# Changing a nanobody against a DUF4351 domain-containing protein

Our target is a bacterial DUF4351 domain-containing protein.

Target sequence: MKSFLKKYFDQGRQEGHQEGRQEGEVRLLLRLLRKRFGDLPGWAEERLRLASSAMLETWSERILTASTLDEVFSEQNR

Starting nanobody, numbered sequentially along the chain: QVQLVESGGGSAQPGGSLRLSCAVSGSISFRSSLGWFRQAPGKQRELVARIWGLSGSTNYADSVKGRFTISRDNGWNTVYLQSNSLKPEDSAVYYCNVEQYSASRGREYNYWGQGTQVTVSS

A model of the two together, with the target as the first chain:
């Protein structure tokens, strides 16, 4: 009983904390992208909506040097 | 679970206005979009307007641009469609929609209201 219920509750709590952290990261990145590039097109907002932590980290680094919005979200490394 | 209840439909004269409301219950994640669709008899359901939960960006069908405005309140408990300059072609059942991506389940979920009738006299 304890191990099953504890695992279930721990998994749910961990997922909630991760989602909350990712929301903060996404909202900060969105604010920075808007400052640099203005209103975002739908494709960029869709990418942000589906983003993993790894993708957010990559894009956050690129925003400092990218010249265009496409370069931030590019699948090709530079 | 998300539940949606539309209100504010009814009859209007050409050139008139209606304000549709959608009461939203349940948790709405930052990964959601909230929108309005409509379906006239014999036609497919079509997007009217959408607002993204994350960015607040909006998207409108060409047929309603400049006439309809989607919005939501500060608490994200209600989504609105301000429908101005109504035409007989706007007559349809209007449905509130939430599309929500679940990161834990890796899939999209769609939630729909029951619909509210808008009738613009010809």

Every structure and binding effect we discuss is a computer prediction, not a measurement.

## R31W and G53E

We begin with the binder's Arg31, in CDR1. It forms a salt bridge with the target's Glu19, hydrogen-bonds to Gln22 and the backbone of Arg49 and Ala51, and rests against Arg49. Gly53, in CDR2, only grazes the target's Arg27.

With R31W and G53E introduced, predicted affinity falls sharply. No reliable pose emerges. Tryptophan cannot form that salt bridge, though a bulky glutamate replacing glycine could also be responsible.

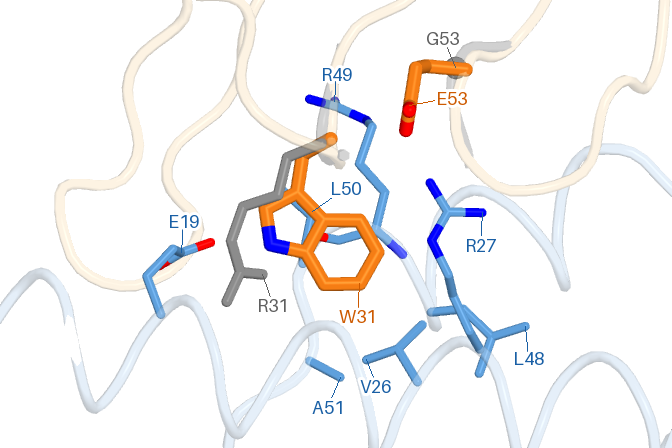
R31W and G53E, overlaid on the parent's pose near target Glu19, Arg27 and Arg49, with old side chains gray, new ones orange and target residues blue. These views use one predicted model apiece and draw its polar contacts as dashes; the text counts only contacts that most of the models share.

## S29T

Ser29, in CDR1, has no lasting contact with the target. Relative to the parent sequence, our best design so far, S29T is likely beneficial for binding, and we keep it.

Thr29 makes no steady contact either, but the binder's Ser33 now meets target Arg49, and its Trp52 meets Gly42 and Glu45. Perhaps the branched side chain subtly reshapes the loop.

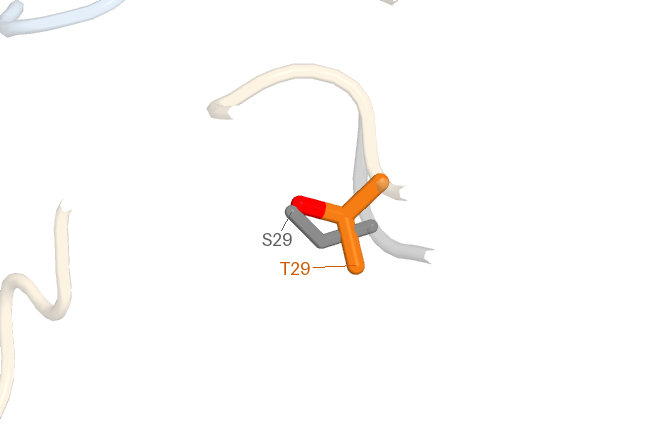
S29T, with no target residue close enough to draw.

## S57R

Now we examine S57R, in CDR2, where serine hydrogen-bonds to the target's Glu45. Predicted binding is essentially unaffected, so the parent sequence stays.

Arg57 forms a salt bridge with Glu45 and reaches the backbone of target Leu40. The binder's Arg31 gains packing against Arg49, but the recent Ser33 and Trp52 contacts disappear. Gains and losses may simply cancel.

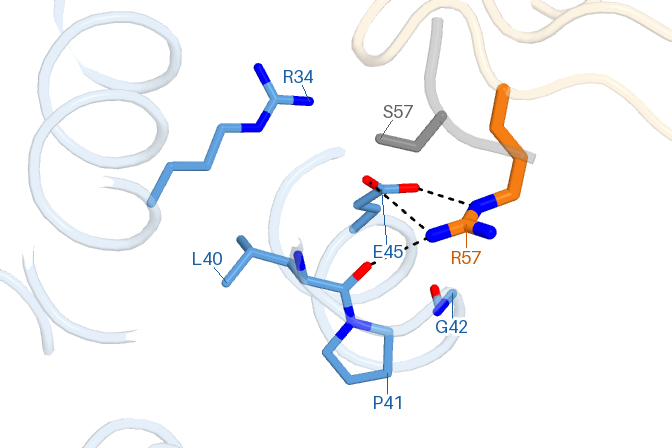
S57R beside target Leu40, Gly42 and Glu45.

## S33Y and G53A

Ser33, in CDR1, lies against the target's Arg49, while Gly53 skims Arg27. With S33Y and G53A introduced, predicted affinity rises, and both are carried forward.

Tyr33 keeps the Arg49 contact and hydrogen-bonds to target Glu46; Ala53 has no steady partner. The binder's Arg31 gains packing against Arg49, Trp52 trades Gly42 for Leu30, and Leu54 loses Leu48 and a backbone hydrogen bond to Arg27. Tyrosine's longer reach is an attractive explanation, but we cannot separate the two changes.

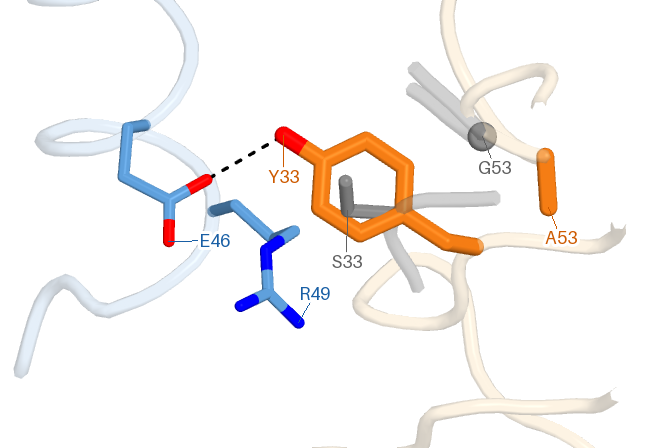
S33Y and G53A, with target Glu46 and Arg49.

## S57R and Q100L

Ser57 still hydrogen-bonds to target Glu45, and Gln100, in CDR3, has no stable contact. Together, S57R and Q100L are likely neutral for binding, and neither is kept.

Arg57 bonds to the target's Leu40 backbone and lies along Gly42 and Glu45, this time without a salt bridge. Leu100 finds no partner. Extra contacts, it seems, need not bring a gain.

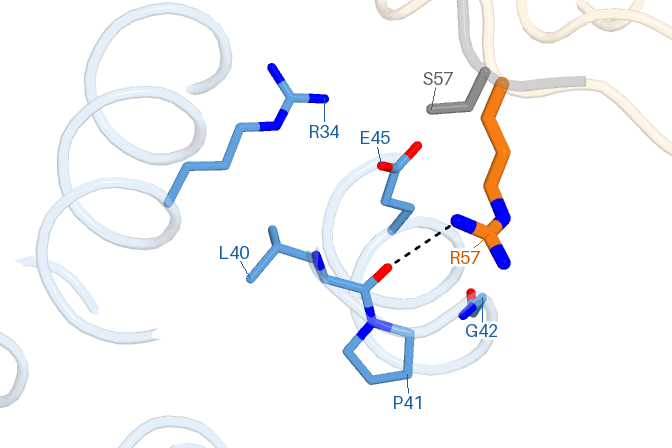
S57R near target Leu40, Gly42 and Glu45.

## R31H and Y33M

Here we replace Arg31, with its bonds to target Glu19, Gln22, Arg49 and Ala51, and Tyr33, which engages Glu46 and Arg49. Predicted binding is greatly diminished by R31H and Y33M.

The model cannot place this variant with confidence. Histidine is shorter than arginine and mostly uncharged, and methionine lacks tyrosine's hydroxyl, so either could cost polar bonds.

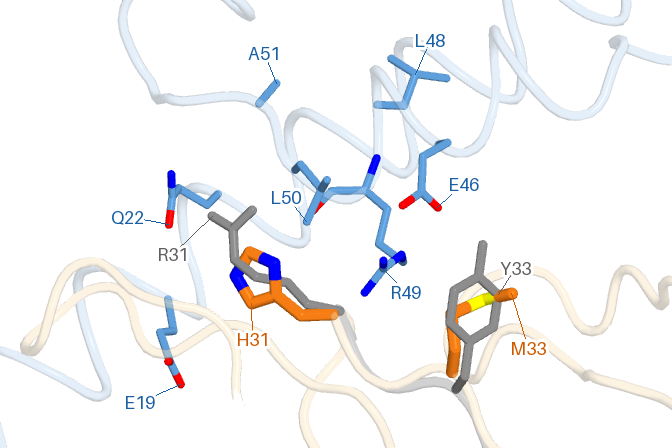
R31H and Y33M, with target Glu19, Gln22, Glu46 and Arg49.

## L54H and E99Q

Leu54, in CDR2, nestles against Val26, Arg27 and Leu30 on a target helix. Glu99, in CDR3, only brushes the target's Arg49. With L54H and E99Q introduced, predicted affinity drops steeply.

We have no dependable structure to inspect. A polar ring may suit that largely hydrophobic patch poorly, although losing a negative charge near Arg49 could contribute.

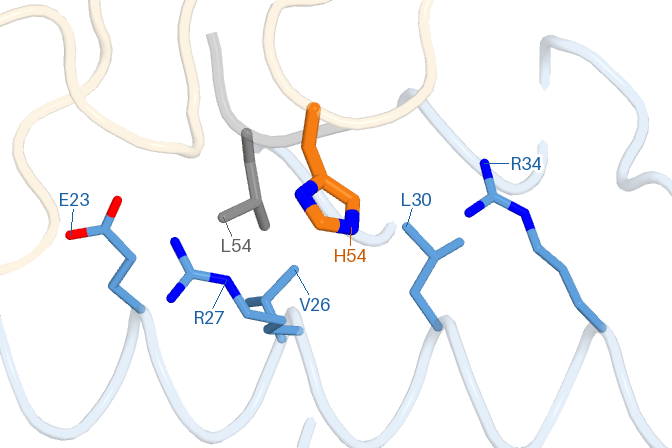
L54H beside target Val26, Arg27 and Leu30.

## S57R and E108T

Ser57 has its hydrogen bond to target Glu45. Glu108, in CDR3, forms a salt bridge with the target's Arg49 but sits near the like-charged Glu46. S57R with E108T is likely beneficial for binding, and the pair joins the parent sequence.

Arg57 bonds to the Leu40 backbone, lies along Gly42 and Glu45, and forms a salt bridge with Glu45. Thr108 makes no steady contact, and the binder's Glu99 takes over the bridge to Arg49. Since S57R brought no gain earlier, relief of charge repulsion is a plausible contributor, but E108T is never tested alone.

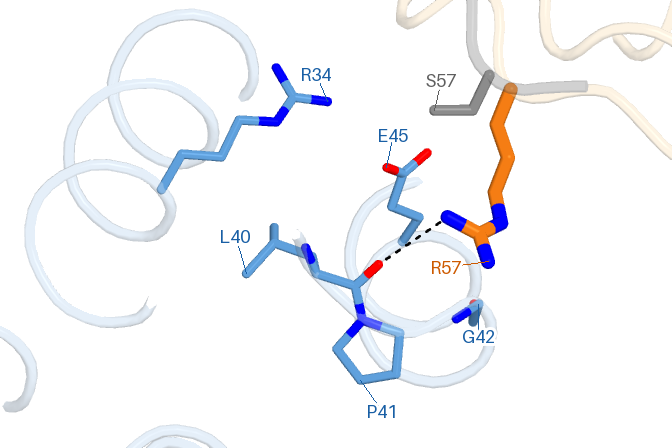
S57R with target Leu40, Gly42 and Glu45.

## L54Y

Next comes L54Y, at the leucine touching target Val26, Arg27 and Leu30. Predicted binding is strongly diminished.

Tyr54 hydrogen-bonds to Arg27 and leans on it and Glu23, but leaves Val26 and Leu30. Apparently a new polar bond cannot replace leucine's compact hydrophobic fit.

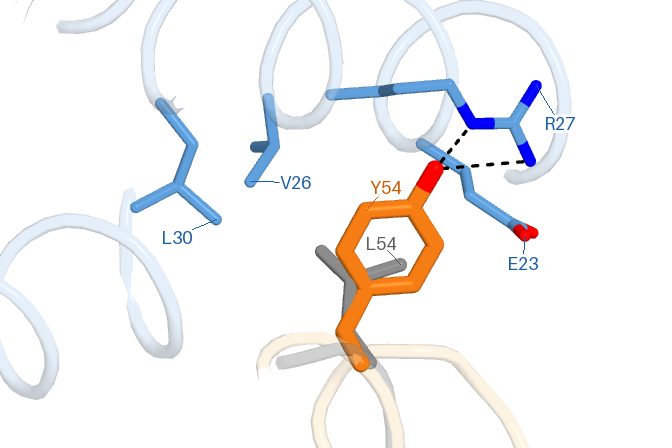
L54Y among target Glu23, Val26, Arg27 and Leu30.

## F30E

Phe30, in CDR1, rests on the target's Gln22, Glu23 and Val26. With F30E introduced, predicted affinity plunges.

No convincing pose is found. We probably pay twice, removing a nonpolar ring from Val26 and bringing a negative charge toward Glu23.

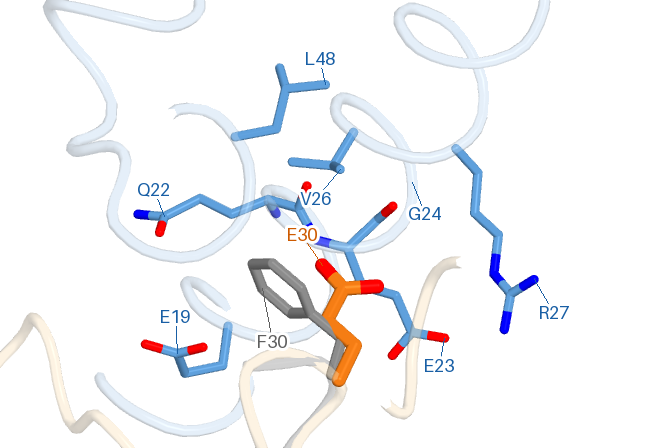
F30E, overlaid on the parent's pose near target Gln22, Glu23 and Val26.

## R31K and E99V

Arg31 ties together the target's Glu19, Gln22, Arg49 and Ala51, and Glu99 now pairs with Arg49. R31K with E99V is likely very detrimental to binding.

The docking becomes uncertain. Lysine keeps the charge but lacks arginine's broad, hydrogen-bonding head, while valine cannot form a salt bridge. Either loss might be enough.

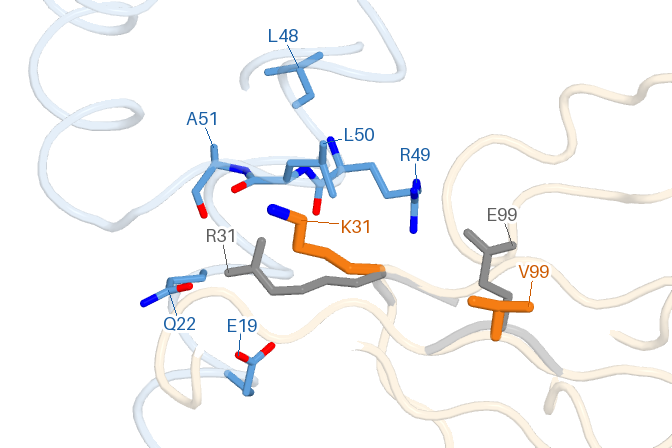
R31K and E99V, overlaid on the parent's pose near target Glu19, Gln22 and Arg49.

## Y33D

Let us examine Y33D. The tyrosine hydrogen-bonds to target Glu46 and lies against both it and Arg49. Predicted binding is much diminished.

Asp33 holds no steady contact. The binder's Trp52 also loses Val26, Leu30 and Glu45, though Leu54 regains its backbone bond to Arg27. A short acid probably cannot fill this space, and Glu46 may repel it.

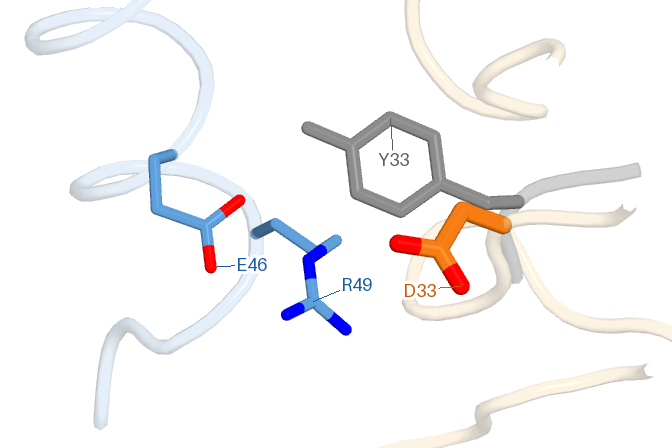
Y33D with target Glu46 and Arg49.

## L54R and S104M

Leu54 covers target Val26, Arg27 and Leu30, while Ser104, in CDR3, scarcely reaches Glu15. With L54R and S104M introduced, predicted affinity falls a long way.

The model gives no trustworthy complex. A positive charge on a hydrophobic patch beside Arg27 is the natural suspect, though we cannot clear the methionine.

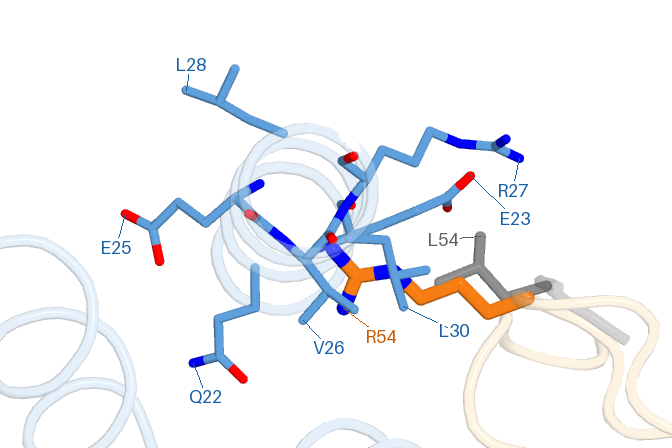
L54R, overlaid on the parent's pose near target Val26, Arg27 and Leu30.

## Y33W

We return to Tyr33 and its contacts with target Glu46 and Arg49. Y33W is likely neutral for binding, so tyrosine stays.

Trp33 lies against Arg49 without the bond to Glu46. The binder's Arg31 gains packing against Glu19, and Trp52 loses Val26. This suggests that a large ring against Arg49 matters more than the hydroxyl.

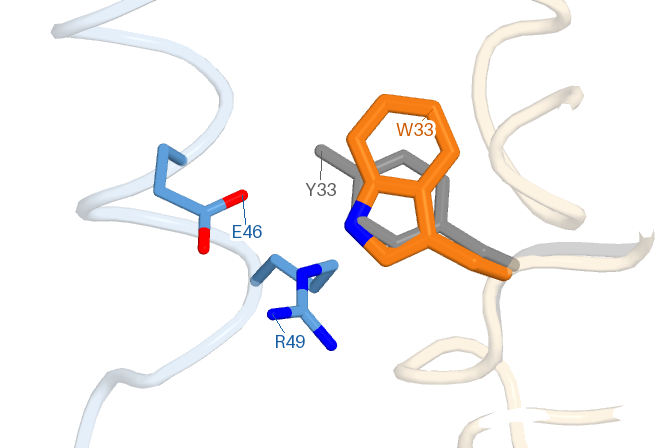
Y33W with target Glu46 and Arg49.

## L54F and R57E

Here we change Leu54, on target Val26, Arg27 and Leu30, along with Arg57, which engages Leu40, Gly42 and Glu45. Predicted binding is heavily diminished by L54F and R57E.

Phe54 keeps leucine's partners and adds Glu23, but the binder's Trp52 exchanges Val26 and Leu30 for Leu48. Glu57 loses the Leu40 bond and sits against the like-charged Glu45. Crowding, repulsion or both could explain the loss.

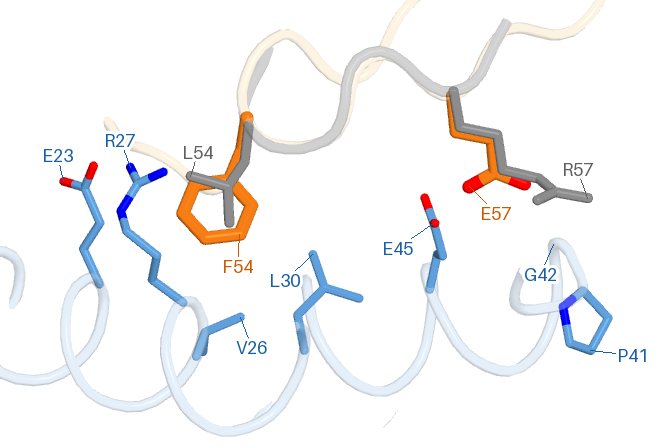
L54F and R57E, with target Val26, Arg27, Leu30 and Glu45.

## F30Y

Now we add a hydroxyl to Phe30, the ring against target Gln22, Glu23 and Val26. With F30Y introduced, predicted affinity falls sharply.

Tyr30 keeps all those partners and even hydrogen-bonds to Gln22, so the contacts do not explain this result. Perhaps the site accommodates a polar tip poorly.

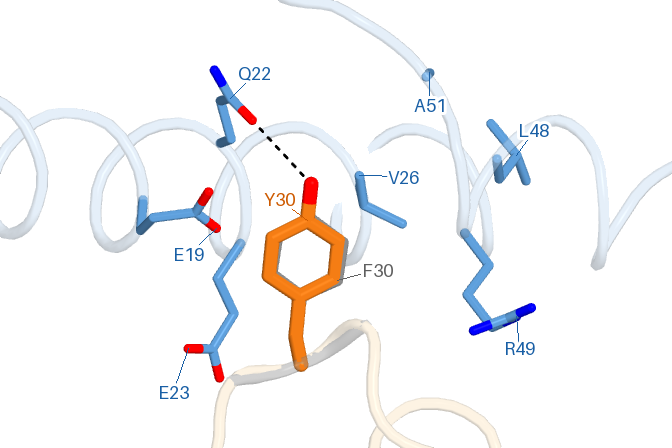
F30Y beside target Gln22, Glu23 and Val26.

## F30Q and R105Y

Phe30 sits on target Gln22, Glu23 and Val26, and Arg105, in CDR3, makes only glancing contact with Glu15. F30Q with R105Y is likely highly detrimental to binding.

No clear pose results. The loss fits a preference for a nonpolar ring at position 30, although R105Y may share the responsibility.

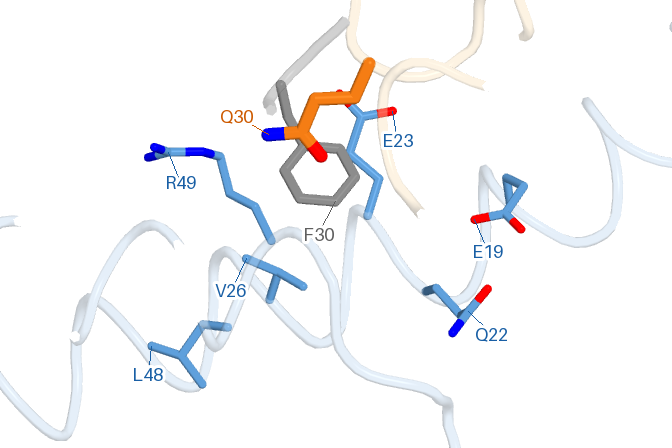
F30Q near target Gln22, Glu23 and Val26.

## R31Y and R57N

Here we examine R31Y and R57N. Arg31 forms a salt bridge with target Glu19 and bonds to Gln22, Arg49 and Ala51; Arg57 pairs with Glu45 and reaches Leu40. Predicted binding is severely diminished.

The variant cannot be docked reliably. Removing both positive charges from beside target glutamates is a plausible cause.

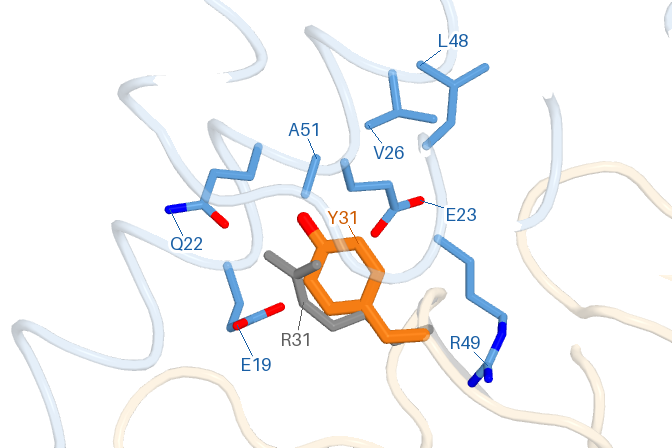
R31Y, overlaid on the parent's pose near target Glu19, Gln22 and Arg49.

## What this target wants

Our best design carries S29T, S33Y, G53A, S57R and E108T. It is predicted to bind far better than the starting nanobody, with a confidently modelled interface.

Final sequence: QVQLVESGGGSAQPGGSLRLSCAVSGSITFRSYLGWFRQAPGKQRELVARIWALSGRTNYADSVKGRFTISRDNGWNTVYLQSNSLKPEDSAVYYCNVEQYSASRGRTYNYWGQGTQVTVSS

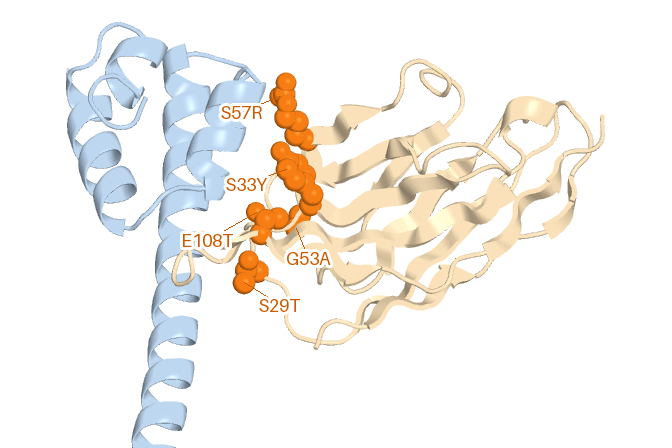
The final complex, with the target pale blue, the binder pale orange and the changed side chains as orange spheres.

So what do the predictions favor? First, a hydrophobic core around the target's Val26 and Leu30, supplied by the binder's Phe30, Trp52 and Leu54. Even tyrosine is a costly substitute at 30 or 54.

Second, they favor surrounding the target's Arg49 with Arg31, Trp52, a large aromatic at 33 and Glu99 for a salt bridge, while Tyr101 meets target Leu50. Arg31 also links to Glu19 and Gln22. Every variant lacking it fares much worse, though each carries a second change.

Third, they favor hydrogen-bond donors facing target Glu45, here Ser55 and Arg57, and a neutral residue at 108, with the last two paying off as a pair. Thr29 seems to help indirectly, while Ala53's own share is unknown.

What they disfavor is polar or bulkier replacements at 30 and 54, and acidic side chains facing the target's Glu23, Glu45 or Glu46.